# Recognizing an exposed strand and a flexible tail on ThiS

How can a small protein recognize a surface on which nonpolar side chains lie among charges, and a strand trails off into glycines that offer only backbone? This was the problem posed by ThiS, a thiamine biosynthesis protein from Bacillaceae, for a minibinder of 94 residues. All structures and binding effects described here came from computation, and none from measurement.

Target sequence: MMIQLNGRKITVDNGITTVQKLLEAYQLDNRIVIVEKNKEIIDKSNYTDEQLQENDVVELVHFVGGG

Starting binder: SNGIVTIELTGDVKAAMQALADFYDKYEDKFERNPNIAVKFFKEIMRKFYKRVLRELEKEGEIELPEDFDIDEILKNYEDLKELMKIIKRYVAQ

In silico complex, binder last:
């Protein structure tokens, strides 16, 4: 499956079917992130139900720090 | 980072405030369409960080803080978030 991630077209494994699994693949599932899919911010409570589809436009912003 | 956008909130508190303000400005229209998500997200970002920010702003005379406070009292709604970002922007512009 192919999506656009932060302005780049990438191929994701067939098992990466949700926003939650995408975050896990990038080791961001325990990090503070904002997720935008197709111009809409995806609430954290919906990560496990939010499906990824061919040609989805995804932006991931990761926040580091806060100590 | 393999195309992942990363915002660092490390370093001194003024630099972190600048980064928060820049991020807020970049996404402001989406936050206005999603105000409850914006509030939840900024609470999460700032949960370990907000006391440093707020005490710095208080030290500089930008705000008054109660003796005991938490992030849920500071950011109750989107109007609180907008006001905080306005104050931060004013402070970092000095």

In the starting model, binder residues 5 to 9 ran alongside target residues 60 to 64, pairing backbone with backbone, while two binder helices covered the adjoining surface. Each candidate introduced mutations into the best design so far, called the template. Mutations always refer to the binder.

## 1. K48M

Introduced into the binder, K48M gave a predicted affinity that was essentially conserved. The lysine, in the second helix, had only grazed target G66 and G67, and methionine rested against G65 instead. Trading one modest tail contact for another apparently made little difference, and the template was kept.

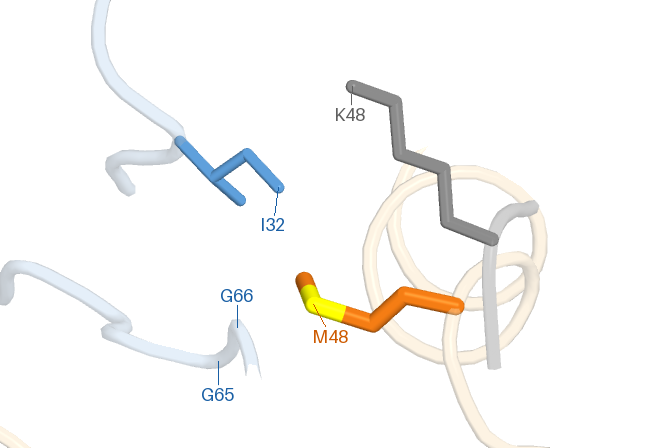
K48M near target I32, G65 and G66, with the old side chain gray, the new one orange and target residues blue. The close-ups each come from a single predicted structure, whose polar contacts are dashed; a bond that most other predictions lack is treated as absent in the text.

## 2. F23A, K30Y, I37L and E44K

The binder bearing F23A, K30Y, I37L and E44K was predicted to underperform the template by a wide margin, and no reliable complex emerged. In the template, F23 covered target I34 and F63, I37 touched target D43, and K30 and E44 formed salt bridges with target E36 and K44, respectively. Removing an aromatic ring and both charge pairs could explain the loss, though no single mutation could be blamed.

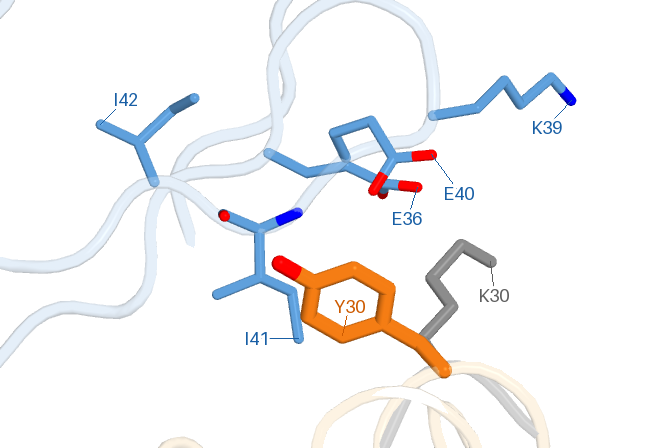
K30Y, laid onto the template's pose, near target E36 and K39 through I42.

## 3. E8D, F49Q and E60A

If E8D, F49Q and E60A were made, the model indicated, binding would probably be improved. On the binder's strand, D8 lay against target V64, which the glutamate had scarcely reached. In the second helix, F49 had leaned on target G66, whereas Q49 hydrogen-bonded to the backbone of G65. Binder E44 and K48 also gained contacts with target G67, while position 60 stayed out of the interface.

An amide is a natural partner for exposed glycine backbone, but its contribution was not isolated. All three mutations entered the template.

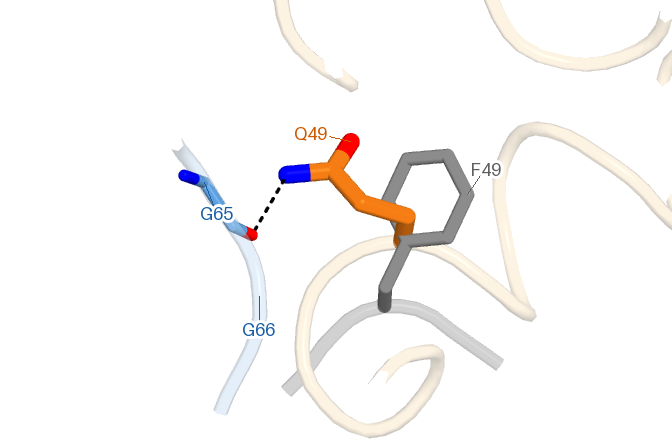
F49Q beside target G65 and G66.

## 4. I4E

I4E left the binder's predicted hold on the target far looser, with no dependable pose. Just ahead of the binder's strand, I4 had nestled among target L5, Y26, L28 and L60. A carboxylate there would probably have to shed water without finding a compensating charge.

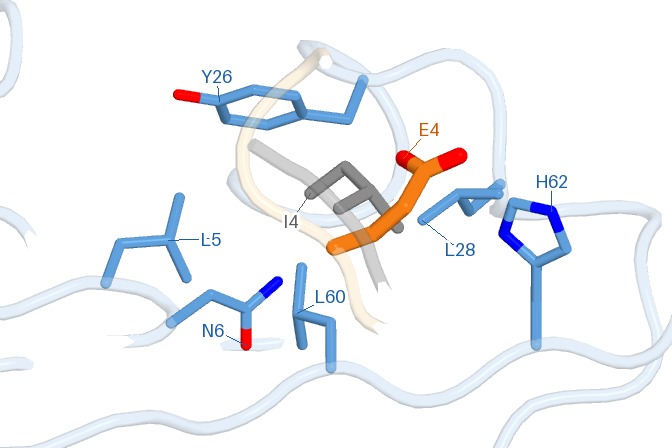
I4E among target L5, N6, Y26, L28, L60 and H62.

## 5. T10H

If tested, T10H was expected to come out far behind the template. Threonine, in the loop after the binder's strand, touched target V64, and histidine reached G65 as well. Binder R47 and K48 gained backbone hydrogen bonds to target G66, but L9 lost contact with target F63 and E44 lost its bond to G67. The bulkier ring may have rearranged the tail at the expense of better interactions.

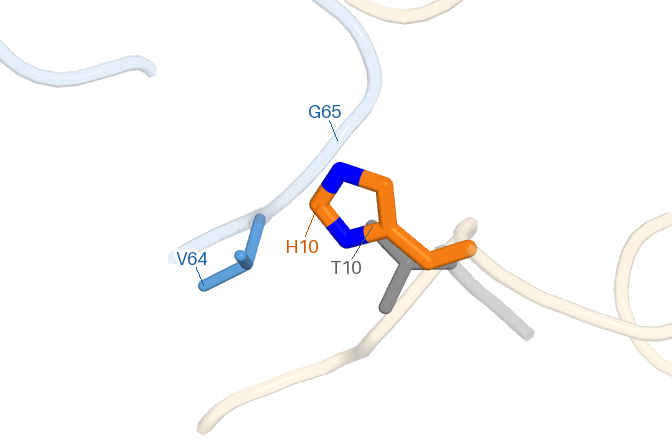
T10H beside target V64 and G65.

## 6. F23Y

In terms of predicted binding, F23Y was a step backward. F23 projected from the first helix onto target I34 and F63, and tyrosine kept these contacts while adding V61. The likely cost was a hydroxyl placed in nonpolar surroundings, where it found no hydrogen-bond partner on the target.

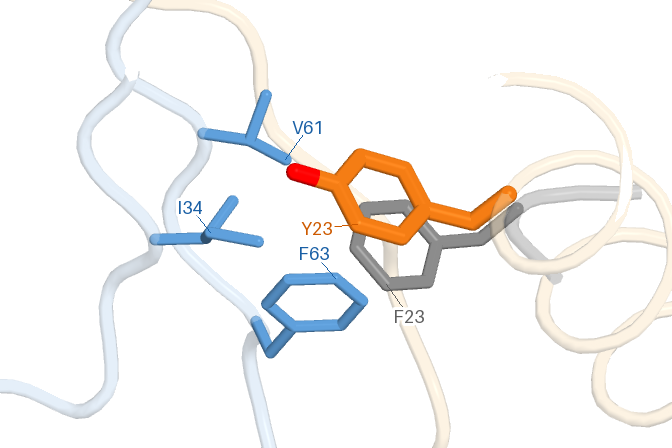
F23Y against target I34, V61 and F63.

## 7. G3H, F23K, K26N and F31M

Introduced together, G3H, F23K, K26N and F31M severely compromised the predicted affinity and left the pose unresolved. Binder G3 had made a backbone hydrogen bond to target N6, F31 had covered target I34 and I41, and K26 had no lasting contact. Lysine in the nonpolar setting of F23 was a plausible liability, but crowding at position 3 or loss of the F31 ring could also have mattered.

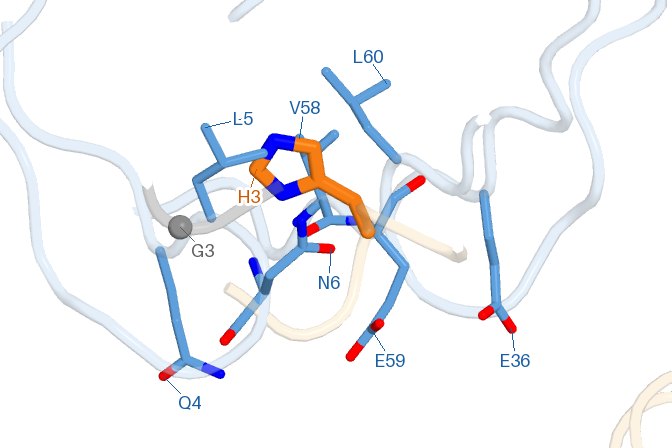
G3H, laid onto the template's pose, near target Q4 through N6, E36 and V58 through L60.

## 8. N36E, K48R, Q49F and Y91K

The binder bearing N36E, K48R, Q49F and Y91K underperformed the template in the prediction. Binder positions 36 and 91 made no persistent target contact. R48 turned toward target I32, leaving the G66 and G67 contacts of the lysine, and F49 touched G65 without the glutamine's hydrogen bond. Binder T10 gained contact with G65, but E44 lost its bond to G67. Weaker polar recognition of the tail was one possible explanation.

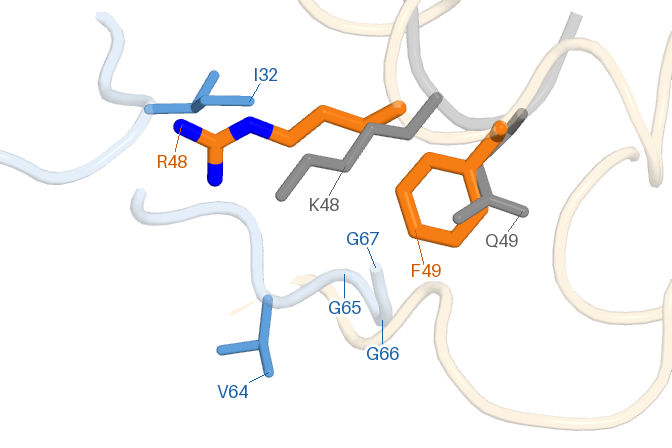
K48R and Q49F near target I32 and V64 through G67.

## 9. E44Q

If E44Q were made, binding would probably be compromised, according to the model. Glutamine preserved this second-helix position's contact with target I32 but lost the salt bridge to target K44 and the backbone hydrogen bond to G67. Because the two side chains are nearly the same shape, the comparison pointed to the value of the negative charge.

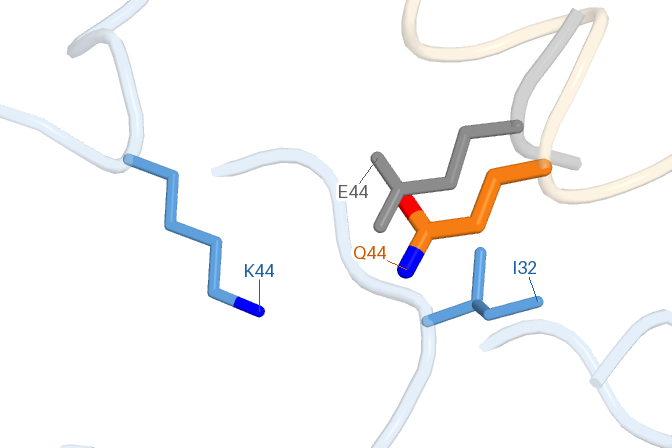
E44Q beside target I32 and K44.

## 10. I4Q, V5W, E44M and Q49H

I4Q, V5W, E44M and Q49H left the computed hold much looser than the template's. Of the nonpolar cluster around I4, glutamine retained only target L28. M44 still touched target I32 but gave up the bonds to K44 and G67. W5 preserved the strand pairing, and H49 kept the hydrogen bond to target G65. The changes at positions 4 and 44 were the likelier culprits, in line with the single mutations there.

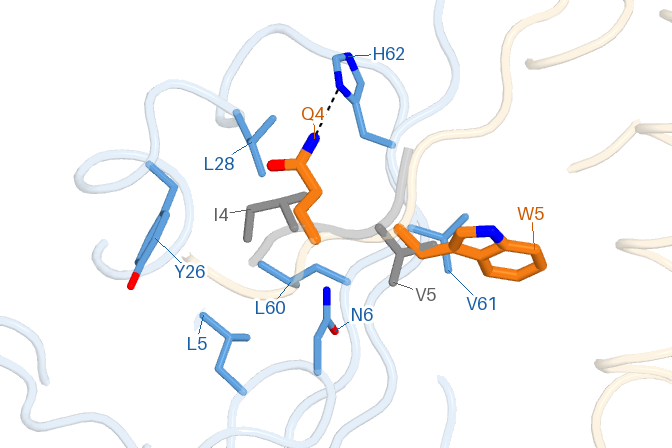
V5W and I4Q near target L5, N6, Y26, L28 and L60 through H62.

## 11. I7D, D8N and R47L

If tested, I7D with D8N and R47L was expected to fall far behind the template, and the model could not place the binder with confidence. I7 had occupied the middle of the paired strand, its backbone bonded to target H62 and V64 and its side chain against V61 and F63. Binder D8 and R47 had touched target V64 and G67, respectively. Aspartate suits neither a strand nor a nonpolar patch, making I7D the main suspect, although it was never tried alone.

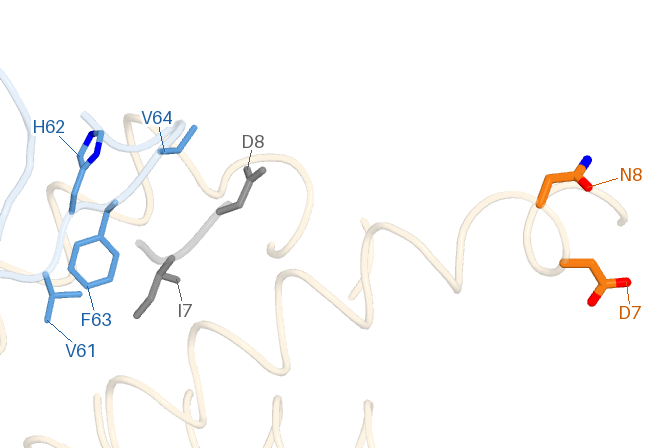
I7D and D8N, laid onto the template's pose, along target V61 through V64.

## 12. K30R, N34R, K48M and I71V

In terms of predicted binding, K30R, N34R, K48M and I71V together were an improvement over the template. R30 maintained the lysine's salt bridge to target E36, despite lying near the like charge of target K39. In the loop between the first two helices, R34 reached target E40 to form a salt bridge where asparagine had made no steady contact. M48 moved away from the last glycines to lie against target I32, V64 and G65. Binder V71 remained outside the interface, and E44 lost its bond to target G67.

Added charge pairing and nonpolar contact could both have helped, though K48M alone had been neutral in the starting design. All four mutations were carried forward.

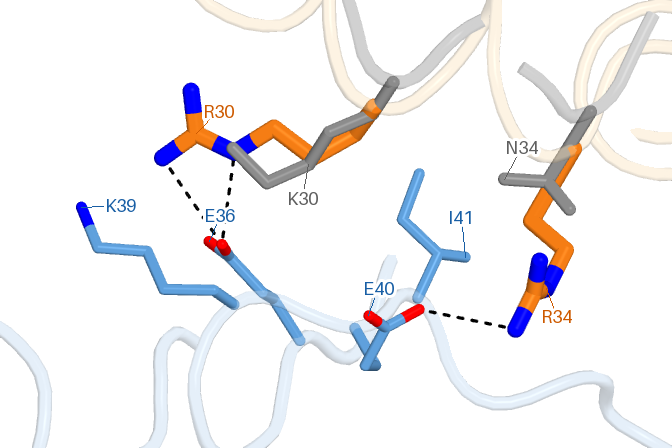
K30R and N34R near target E36, K39, E40 and I41.

## 13. Y27H

Introduced into the binder, Y27H gave a predicted affinity that was compromised. Y27, in the first helix, had rested against target E36. Histidine hydrogen-bonded to that residue instead, and binder R30 gained further contact with it. These contacts did not explain the loss, though the smaller ring may have filled the space less well.

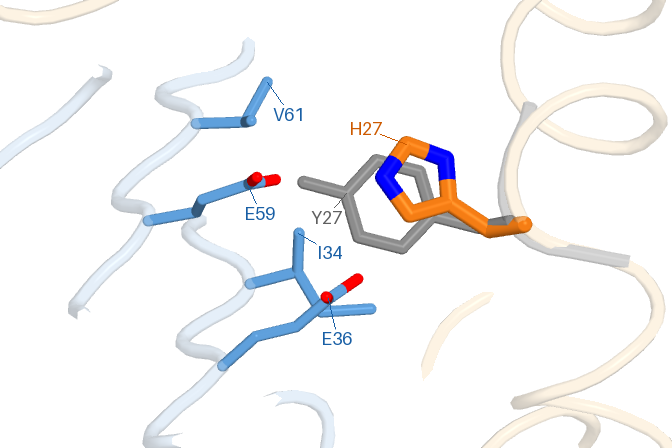
Y27H near target I34, E36, E59 and V61.

## 14. T10S

The binder bearing T10S was predicted to outperform the template. Serine kept the threonine's contact with target G65 but released V64, which binder D8 now touched. Binder Y50 gained contact with target G67, while V5 lost its backbone bond to target L60 and I45 lost contact with I32. Together with T10H, this suggested that a small side chain left the tail more room to settle. T10S joined the template.

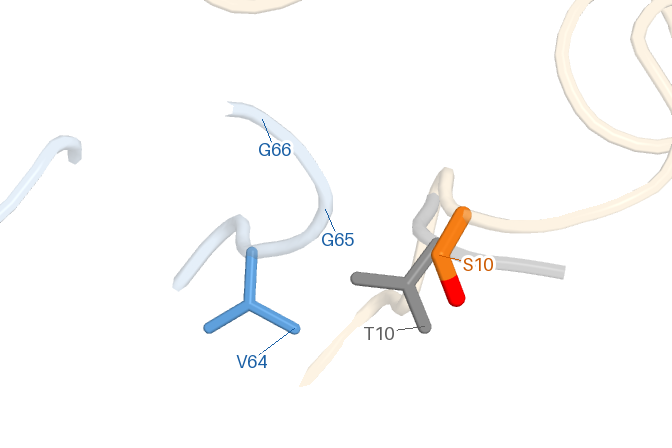
T10S beside target V64, G65 and G66.

## 15. D8E, I37L, E44R and Q49N

If D8E, I37L, E44R and Q49N were made, modelled binding would probably be badly compromised. Binder positions 8 and 37 kept their contacts. R44 touched target I32 but replaced the salt bridge to target K44 with opposed positive charges. The shorter N49 lost the hydrogen bond to target G65 and merely brushed G66 and G67. Repulsion and lost reach probably outweighed the recovery of binder V5's bond to target L60.

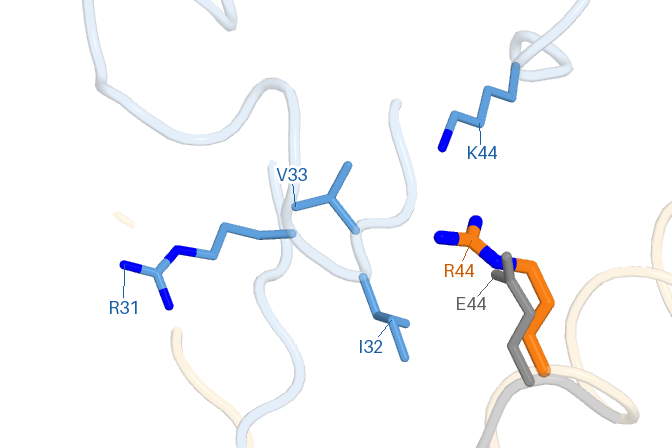
E44R near target R31, I32, V33 and K44.

## 16. I4W, L9Y, R30V and I37K

I4W, L9Y, R30V and I37K left the predicted hold far looser and yielded no trustworthy arrangement of the chains. In the template, I4 fitted against target Y26, L28 and L60, L9 bonded to the backbone of target V64, R30 paired with target E36, and I37 touched target I41 and D43. The large rings may have crowded both ends of the strand, and valine could not sustain a salt bridge, but these effects were not separable.

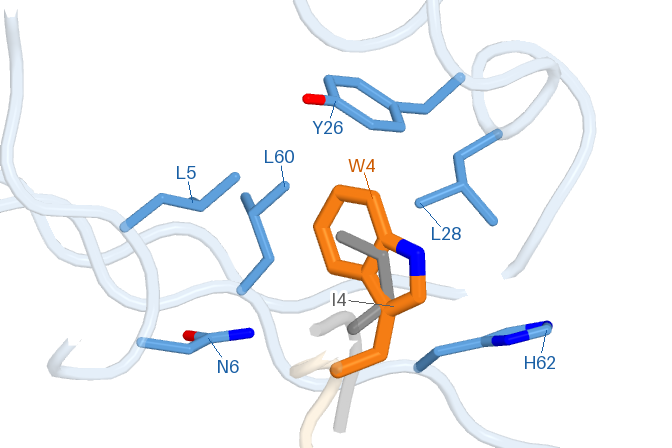
I4W among target L5, N6, Y26, L28, L60 and H62.

## 17. T6S, S10G, F31G and E44K

If tested, T6S with S10G, F31G and E44K was expected to come out far behind the template, and its pose was uncertain. Binder T6, S10 and F31 had contacted target V64, G65 and I41, respectively. Glycine at 31 removed a ring and may have destabilized the first helix, while lysine at 44 would have faced the target's own K44. Whether glycine was tolerable at position 10 remained unknown.

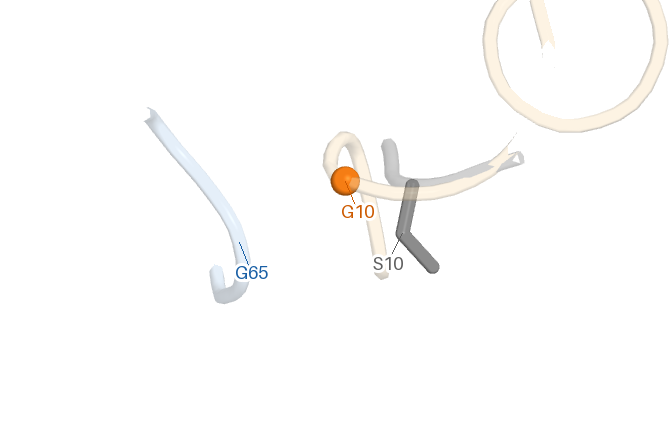
S10G beside target G65.

## What the predictions favored

The best design was candidate 14, which carried E8D, T10S, K30R, N34R, K48M, F49Q, E60A and I71V. It was predicted to bind far better than the starting design, with a confidently modelled interface.

Final binder: SNGIVTIDLSGDVKAAMQALADFYDKYEDRFERRPNIAVKFFKEIMRMQYKRVLRELEKAGEIELPEDFDVDEILKNYEDLKELMKIIKRYVAQ

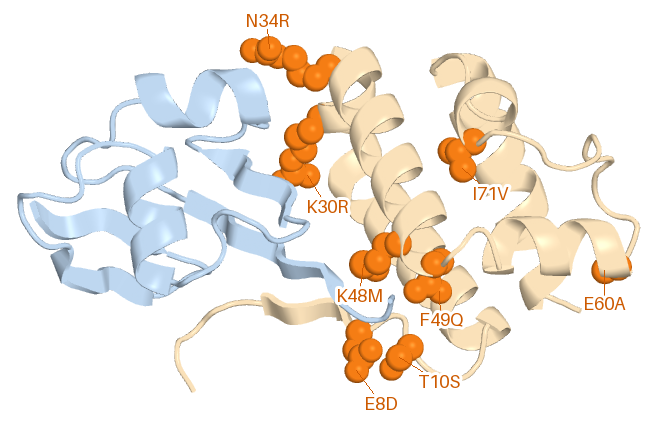
The final complex, with the target pale blue, the binder pale orange and side chains that differ from the start as orange spheres.

The predictions favored a paired strand backed by nonpolar side chains. Binder V5, I7 and L9 supplied backbone hydrogen bonds to target H62 and V64, and I4 filled the cluster of target Y26, L28 and L60. Binder I7, F23, F41, I45 and M48 converged on target F63, while F31 and I37 covered target I41. Several of these positions were never varied alone, so their importance was inferred from the structure.

Around this core, the models favored complementary charges: binder E44 opposite target K44, R30 opposite target E36, and K40 opposite target D43. In the final model, target E40 paired with binder R33 rather than R34, so the latter's role remained uncertain. The glycine tail was best served by a small serine at binder position 10 and by side chains able to hydrogen-bond to its backbone, as Q49 and Y50 did.

The changes to avoid, by these predictions, were a charge at binder position 4 and probably at 7, added polarity at 23, histidine at 10 or in place of Y27, and removal or reversal of the negative charge at 44.